# Fitting a nanobody to a nicotinate-nucleotide adenylyltransferase

The target is a probable nicotinate-nucleotide adenylyltransferase from Actinomycetota, a type of enzyme that helps make NAD. The site spans strands, helices and loops, and the binder, a 123-residue nanobody, meets it with all three binding loops: CDR1, CDR2 and CDR3.

Target sequence: MSLRGSRRFMQPRMRGCRREPRSPGSLPSVSERVGIFGGTFDPIHSAHIAAAKAVRNTLELDRVLLIPAGDPWQKSGRVVADAQARLEMARLAVSGMAGLEVSDIEVLSSEPSITADTLEALAEEGRDLFLILGADAVANMPSWRRLDETRELATIVVVEREGESCVPPGDGWSVEHIKMERFDVSSSLIRERLRQGLPIDGLVPAPTAHYIQEHGLYTQPQ

Starting nanobody: EVQLVESGGGVVQPGRSLRLSCAASGFTLDWYIMHWVRQAPGKGLEWIGNIAYNGYKVYNPSLKSLVTISRDDSTNTLYLQMNSLRAEDTAIYYCARDASGEEFGFDFDPAYWGKGTLVTVSS

Here is the predicted structure of the unmutated complex.
Amino acid sequence: MSLRGSRRFMQPRMRGCRREPRSPGSLPSVSERVGIFGGTFDPIHSAHIAAAKAVRNTLELDRVLLIPAGDPWQKSGRVVADAQARLEMARLAVSGMAGLEVSDIEVLSSEPSITADTLEALAEEGRDLFLILGADAVANMPSWRRLDETRELATIVVVEREGESCVPPGDGWSVEHIKMERFDVSSSLIRERLRQGLPIDGLVPAPTAHYIQEHGLYTQPQ
Amino acid sequence: EVQLVESGGGVVQPGRSLRLSCAASGFTLDWYIMHWVRQAPGKGLEWIGNIAYNGYKVYNPSLKSLVTISRDDSTNTLYLQMNSLRAEDTAIYYCARDASGEEFGFDFDPAYWGKGTLVTVSS
């Protein structure tokens, strides 16, 4: 009890270096459990947030990193909002939500994102990675580059919304399954409503809705 | 500028086959997952399937025996072959490009869609 006595005068186990060698592999360690939730987020919406929270709570993850895509859209074509706007909208959406964070790791790249690269960049000793995917993404995994490396780096978390069925990734994968209810929201629905001048209250977190309105995003006619 | 233009629609008799094309410009197919989606009158969108840059295909299980997706990188064109057409296959058919070079996101949300081509199975 008294050891919560501030670290300055109570360091009984001496953590600056390990006071004594321990047997290899004999001591338990507490791994940081990190969810990886990639997407375009154009814009991020309430179903994305609900999925991130459901996975974090069910699997008891320390945090979930939302990773907006930084794909080559900015160089050869485009998503509707640019990468910096999508990054900011995601940051606003999770602001004040414990355990949900945003990483700019893919936005900073000028190359198309490859899952294995993102996972390698986030991998470190003492961290377990959980790659969060919808059923459609899992169905397409055989097309991914360097898939064997992804298998080695992460547990696959399959999020199955009400009414969906998913073919699991197959032998050799560590897999967790999470069920959630279906939300009647998508980024394309939000973009269409904004082009029509319709409200989006309740479809995105309020700070993100405010940002969209302030910057006039998604209001250009087709 | 990214453009997707579907063609090959029209009126066709039940039992016949039809091949739709989607001409892509402003990008090459070699980094993208391309989708076919349809919308029957008064119905929501129905996903048909997709094809990845390396030729790997995924189909809606309810349509798998009726359709084949292919692509030709030399002409930058995506194809949908439909066989044994029925009245319920009457729909507007769209091609769409996924937003990323690898699809690992949570949701289906293609950034670019064609304007569609109407297929009417006459009856």

Residues are numbered sequentially along each chain, without an antibody numbering scheme. Nothing here is measured in a lab: every structure and every effect is a computed prediction. Each mutant is built on, and compared with, the best design so far, called the template.

## CDR3 along the target's strands

Glu102→Leu/Gly105→Ser is predicted to be highly beneficial for binding, relative to the starting design. The binder's Glu102 originally hydrogen-bonds to target Thr115 and the Arg145 backbone. In the mutant the pose shifts, and Leu102 settles against target Gly38, Gly39, Ala69 and Glu106, while binder Glu103 takes over the bonds to Thr115 and Arg145. Ser105, like the glycine it replaces, only grazes the target.

The loop seems to gain a nonpolar anchor without giving up its polar one, though neither mutation can be credited alone. This mutant becomes the template.

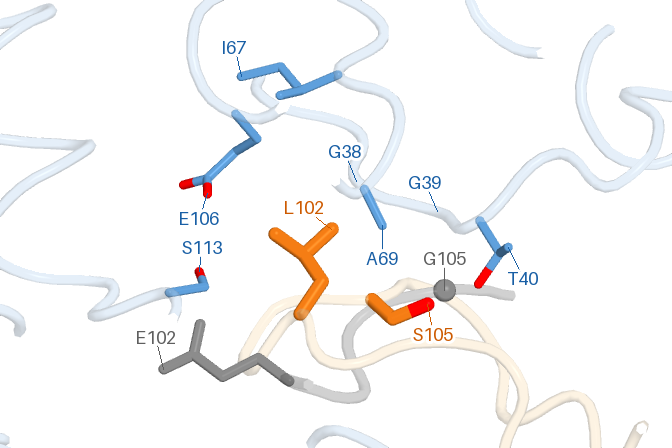
Glu102→Leu/Gly105→Ser near target Gly38, Gly39, Ala69 and Glu106, with the old binder laid onto the new pose, old side chains in gray, new ones in orange and target residues in blue. Each close-up shows one of several predicted models, with close polar atoms joined by dashes; only those that persist from model to model count as bonds in the text.

If the binder takes on Glu103→Leu/Phe104→Asp, its predicted engagement with the target is severely impaired. Leu103 still touches target Trp144 but cannot make the glutamate's side-chain hydrogen bonds. Binder Phe104 occupies a largely hydrophobic pocket that includes target Ile36, Ile67, Leu131 and Trp144, whereas Asp104, in a shifted pose, lies by Gly39 and bonds to the Thr40 backbone. Both positions probably receive the opposite of the chemistry they need.

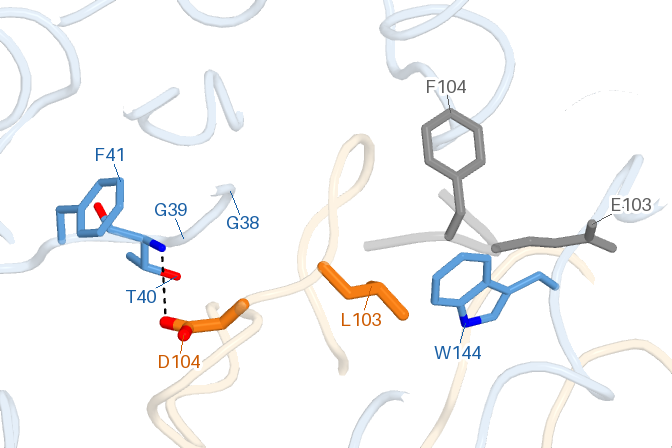
Glu103→Leu/Phe104→Asp near target Gly39, Thr40 and Trp144, with the old binder laid onto the new pose.

With Glu103→Phe/Phe106→Val, the computed affinity falls steeply. In the template, binder Phe106 nests among target Phe37, Ala51, Ile132, Leu133 and Val159. Shrinking it while removing Glu103's carboxylate plausibly disturbs both anchors, but the mutant cannot be placed reliably, so its contacts are unknown.

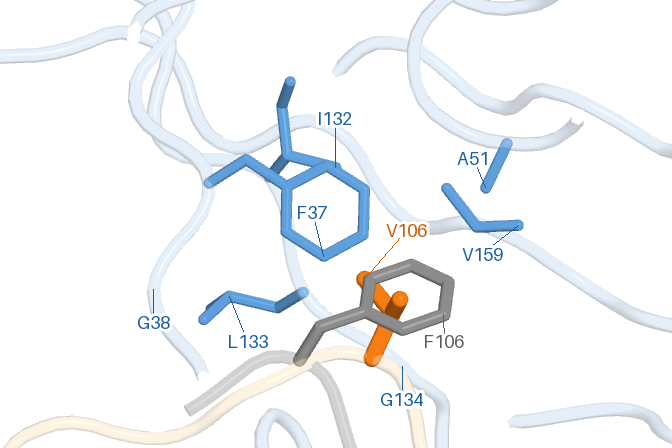
Phe106→Val among target Phe37, Ala51, Ile132 and Val159.

## CDR2 beside target Ser143

Ala52→Lys/Tyr53→Val is expected to weaken the complex greatly. Binder Lys52 bonds to the backbone of target Ser143, which alanine only brushes, but Val53 trades the tyrosine's contact with target Arg145 for one with Trp73. Binder Asn50 and Asn54 lose their hydrogen bonds to target Asn140 and Ser143, and binder Trp47 picks up contacts there. The new arrangement apparently fails to replace the old.

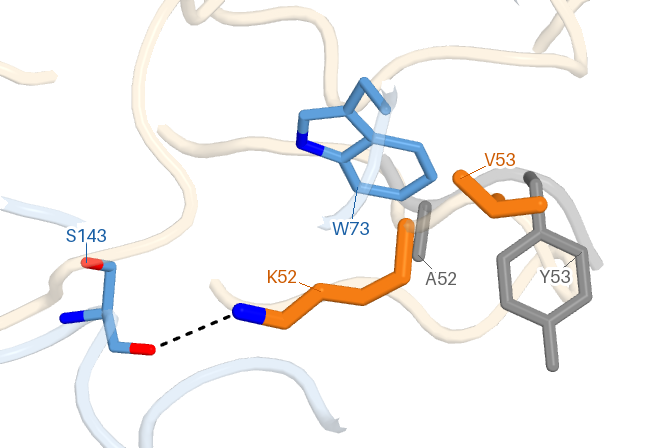
Ala52→Lys/Tyr53→Val near target Trp73 and Ser143, with the old binder laid onto the new pose.

## The pockets around target Gly38, and their rim

With Leu102→His, the modelled binder holds the target far less firmly. Histidine touches target Ala69 and bonds to its backbone, but gives up leucine's packing against Gly38, Gly39 and Glu106. A close nonpolar fit seems worth more here than an added hydrogen bond.

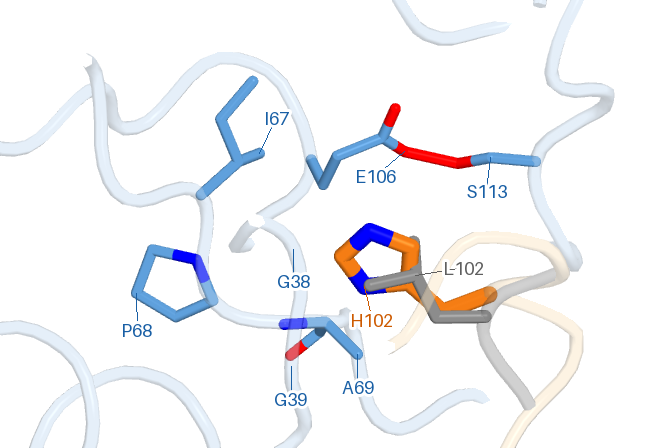
Leu102→His beside target Gly38, Gly39, Ala69 and Glu106.

Asn54→Ser/Phe104→Leu is predicted to be very detrimental to binding. Both binder side chains shrink: the asparagine that bonds to the backbone of target Ser143, and the ring seated by target Ile67 and Trp144. Leucine may underfill that pocket, but with paired mutations and no trustworthy placement of the mutant, this remains a guess.

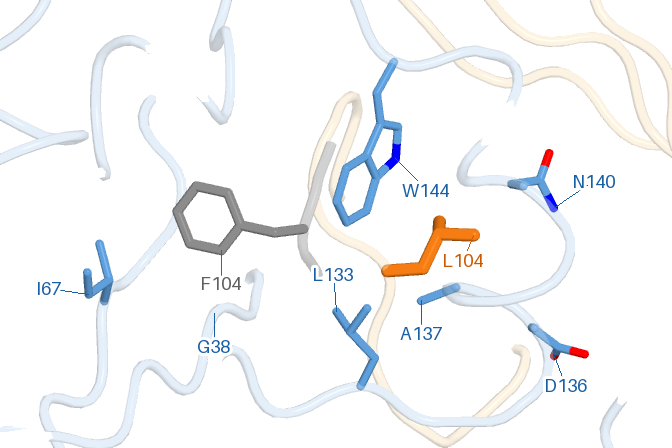
Phe104→Leu near target Gly38, Ile67 and Trp144, with the mutant laid onto the template's pose.

If the binder takes on Gly101→Arg/Leu102→Val, its engagement is expected to suffer badly. Binder Gly101 only skims target Ser113, and Arg101 reaches the backbone of target Glu111 with a hydrogen bond. Val102, however, keeps no lasting contact, perhaps being too short to reach where leucine does. Binder Phe106 also loses its backbone bond to target Gly134, and binder Phe108 comes away from target Asp136 and Asn140.

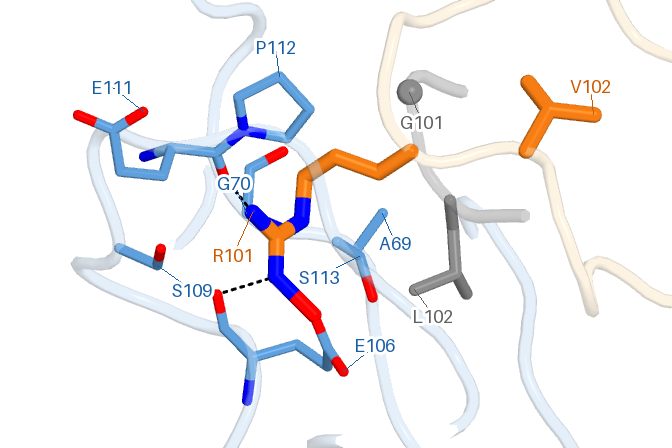
Gly101→Arg/Leu102→Val near target Ala69, Glu106, Glu111 and Ser113.

With Trp31→Ile/Phe106→Met, the predicted affinity falls. In CDR1, Ile31 lacks the tryptophan's contact with target Trp73. Binder Met106 retains much of the ring's hydrophobic packing, but misses target Ala51 and Arg161 and the backbone bond to Gly134. Methionine looks like a partial substitute, although either mutation could account for the loss.

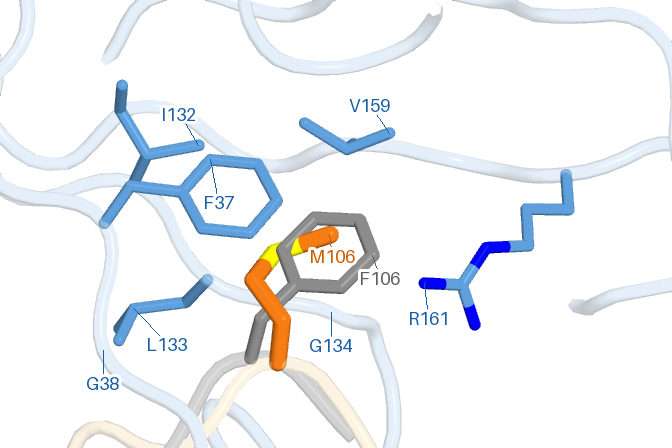
Phe106→Met among target Phe37, Ile132, Gly134 and Val159.

Leu102→Tyr is expected to weaken the complex. Tyrosine keeps leucine's partners, adds target Ser113 and bonds to the Ile67 backbone. Its neighbors pay, however: binder Phe104 parts from target Ile67, and binder Phe106 loses its bond to target Gly134. The larger ring may nudge the rest of the loop out of place.

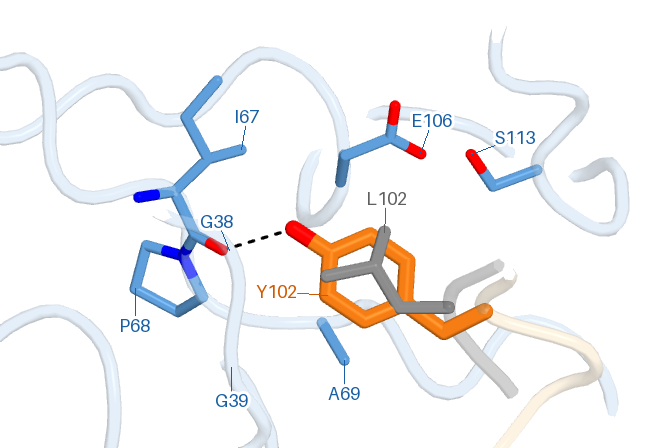
Leu102→Tyr beside target Gly38, Ile67, Ala69 and Ser113.

## Near target Arg145 and Arg191

With Tyr53→Asp, the binder is predicted to hold the target much less firmly. Aspartate forms a salt bridge with target Arg145, replacing tyrosine's packing and hydrogen bond, while binder Asn54 loses packing against target Ser143. Opposite charges apparently do not make up for a broad side chain lying against the arginine.

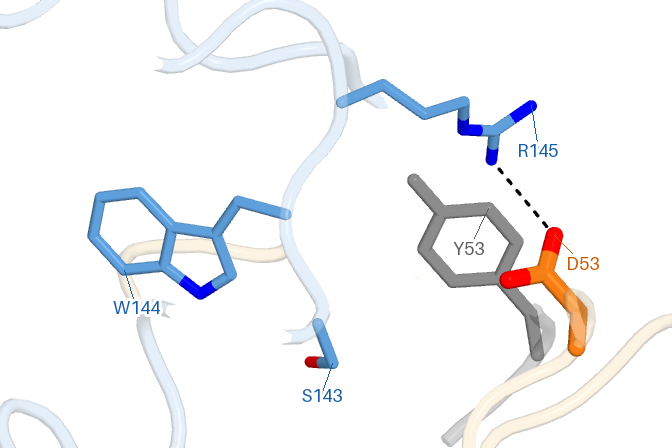
Tyr53→Asp beside target Ser143, Trp144 and Arg145.

Pro110→Leu is predicted to benefit binding relative to the template. Both residues make only glancing contact with target Arg191, so direct contacts do not explain the gain. Elsewhere, binder Ile33 now rests against target Asn140, and binder Ser100 against target Thr40. Removing proline's backbone constraint may let CDR3 settle better. Leu110 joins Leu102 and Ser105 in the template.

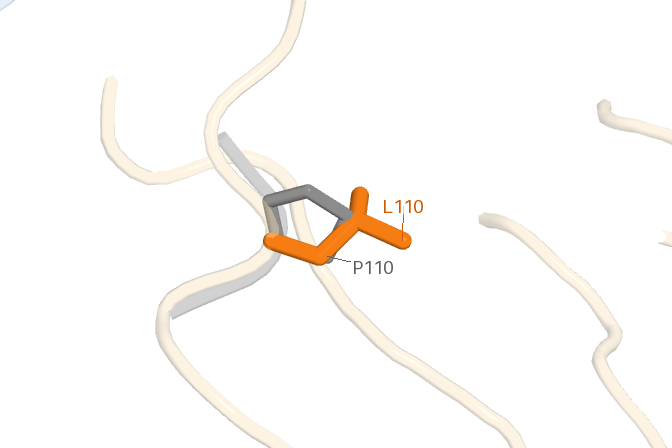
Pro110→Leu, with no target residue close enough to be drawn.

## The rings of CDR3

If the binder takes on Phe106→Ser, its modelled engagement is sharply impaired. Serine keeps the backbone-to-backbone bonds with target Gly38 and Gly134 and adds a side-chain bond to Gly38, but its packing is limited to Phe37. This single mutation suggests that hydrogen bonds cannot stand in for filling the hydrophobic pocket.

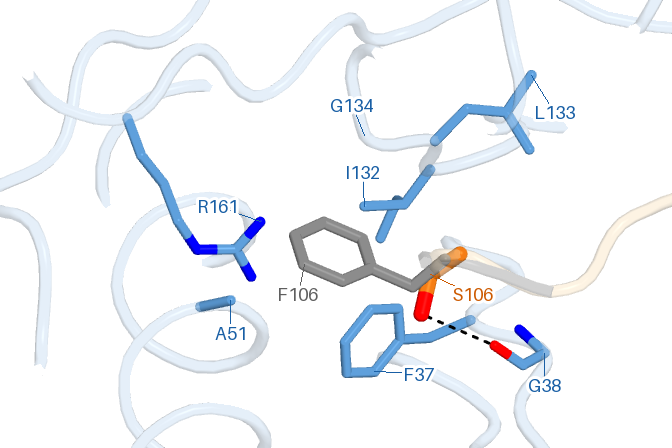
Phe106→Ser among target Phe37, Gly38, Ile132 and Gly134.

## The rim from target Asp136 to Arg145

With Tyr53→Arg, the predicted affinity stays about where it was. Arginine gives up tyrosine's bonds to target Ser143 and Arg145 and brings a like charge close to the latter. In exchange it bonds to the backbone of target Ser113, a residue that binder Glu103 now also contacts. Gains and losses seem to cancel, and the template keeps tyrosine.

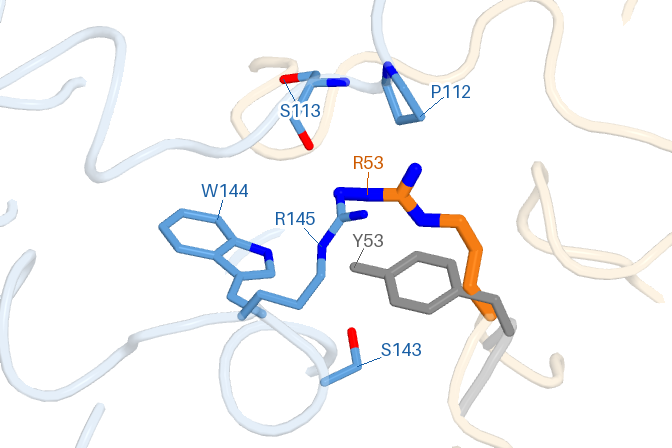
Tyr53→Arg near target Ser113, Ser143 and Arg145.

Phe108→Pro is expected to weaken the complex. Phenylalanine lies across target Asp136 and Asn140, while proline reaches only Asp136, and binder Ser100 loses its hydrogen bond to target Thr40. The cause could be the smaller surface, the stiffer backbone or both.

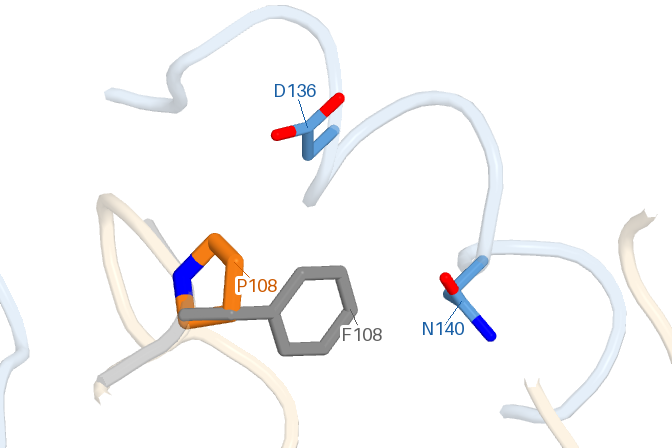
Phe108→Pro beside target Asp136 and Asn140.

With Trp31→Asp/Tyr56→His, the modelled binder holds the target less firmly. In this template, binder Trp31 lies against target Trp73, Pro112 and Arg145, whereas Asp31 merely brushes Gln74. Binder Tyr32 also leaves target Trp73. His56 preserves tyrosine's contacts with target Pro142 and Ser143, so suspicion falls on position 31, though the pair does not isolate it.

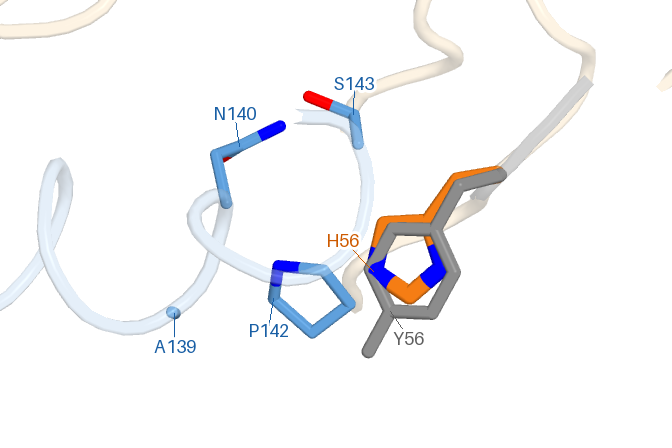
Tyr56→His beside target Pro142 and Ser143.

Gly26→Tyr/Tyr53→Phe is predicted to be roughly neutral for binding. Binder Gly26 sits at the fringe, by target Ser76 and Gly77, and tyrosine there finds no consistent partner. Phe53 stays against target Arg145 without tyrosine's hydrogen bonds, suggesting that the hydroxyl is dispensable. Neither mutation is carried forward.

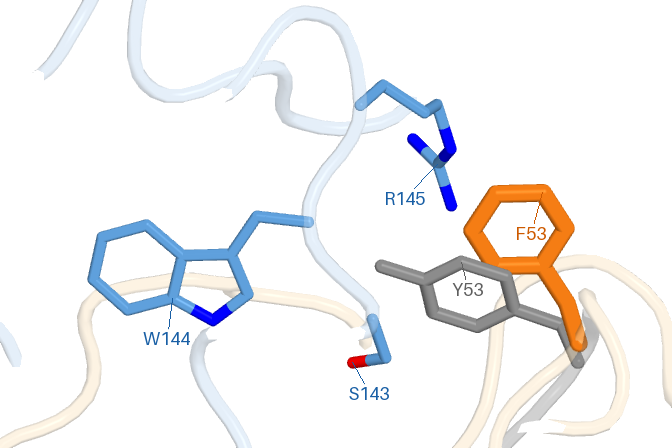
Tyr53→Phe beside target Ser143, Trp144 and Arg145.

## The whole interface

The best design carries Glu102→Leu/Gly105→Ser/Pro110→Leu. It is predicted to bind far better than the starting nanobody, and its interface is modelled with confidence.

Final nanobody: EVQLVESGGGVVQPGRSLRLSCAASGFTLDWYIMHWVRQAPGKGLEWIGNIAYNGYKVYNPSLKSLVTISRDDSTNTLYLQMNSLRAEDTAIYYCARDASGLEFSFDFDLAYWGKGTLVTVSS

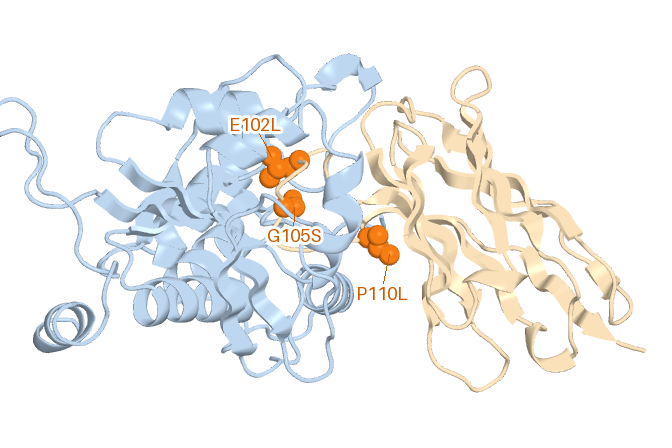
The final complex, with the target in pale blue, the binder in pale orange and the side chains that differ from the start as orange spheres.

The predictions favor a CDR3 that sets hydrophobic side chains around target Gly38. At binder position 102, leucine fares better than histidine or tyrosine, and the mutant with the shorter valine also loses. Binder Phe104 and Phe106 fill hydrophobic pockets, while Glu103 hydrogen-bonds to target Thr115 and the Arg145 backbone. Of these, the evidence is cleanest for Phe106, since the others change only in pairs. Further along the binder, the favored design keeps Phe108, has leucine in place of proline at 110, and retains the untested salt bridges from Asp107 and Asp109 to target Arg161 and Arg191.

At the rim, the predictions favor a large side chain at binder position 53, where tyrosine, phenylalanine and arginine all serve, and probably tryptophan at 31. They argue against shrinking the aromatic anchors, placing proline at 108 or 110, and trading broad packing for an isolated hydrogen bond or salt bridge.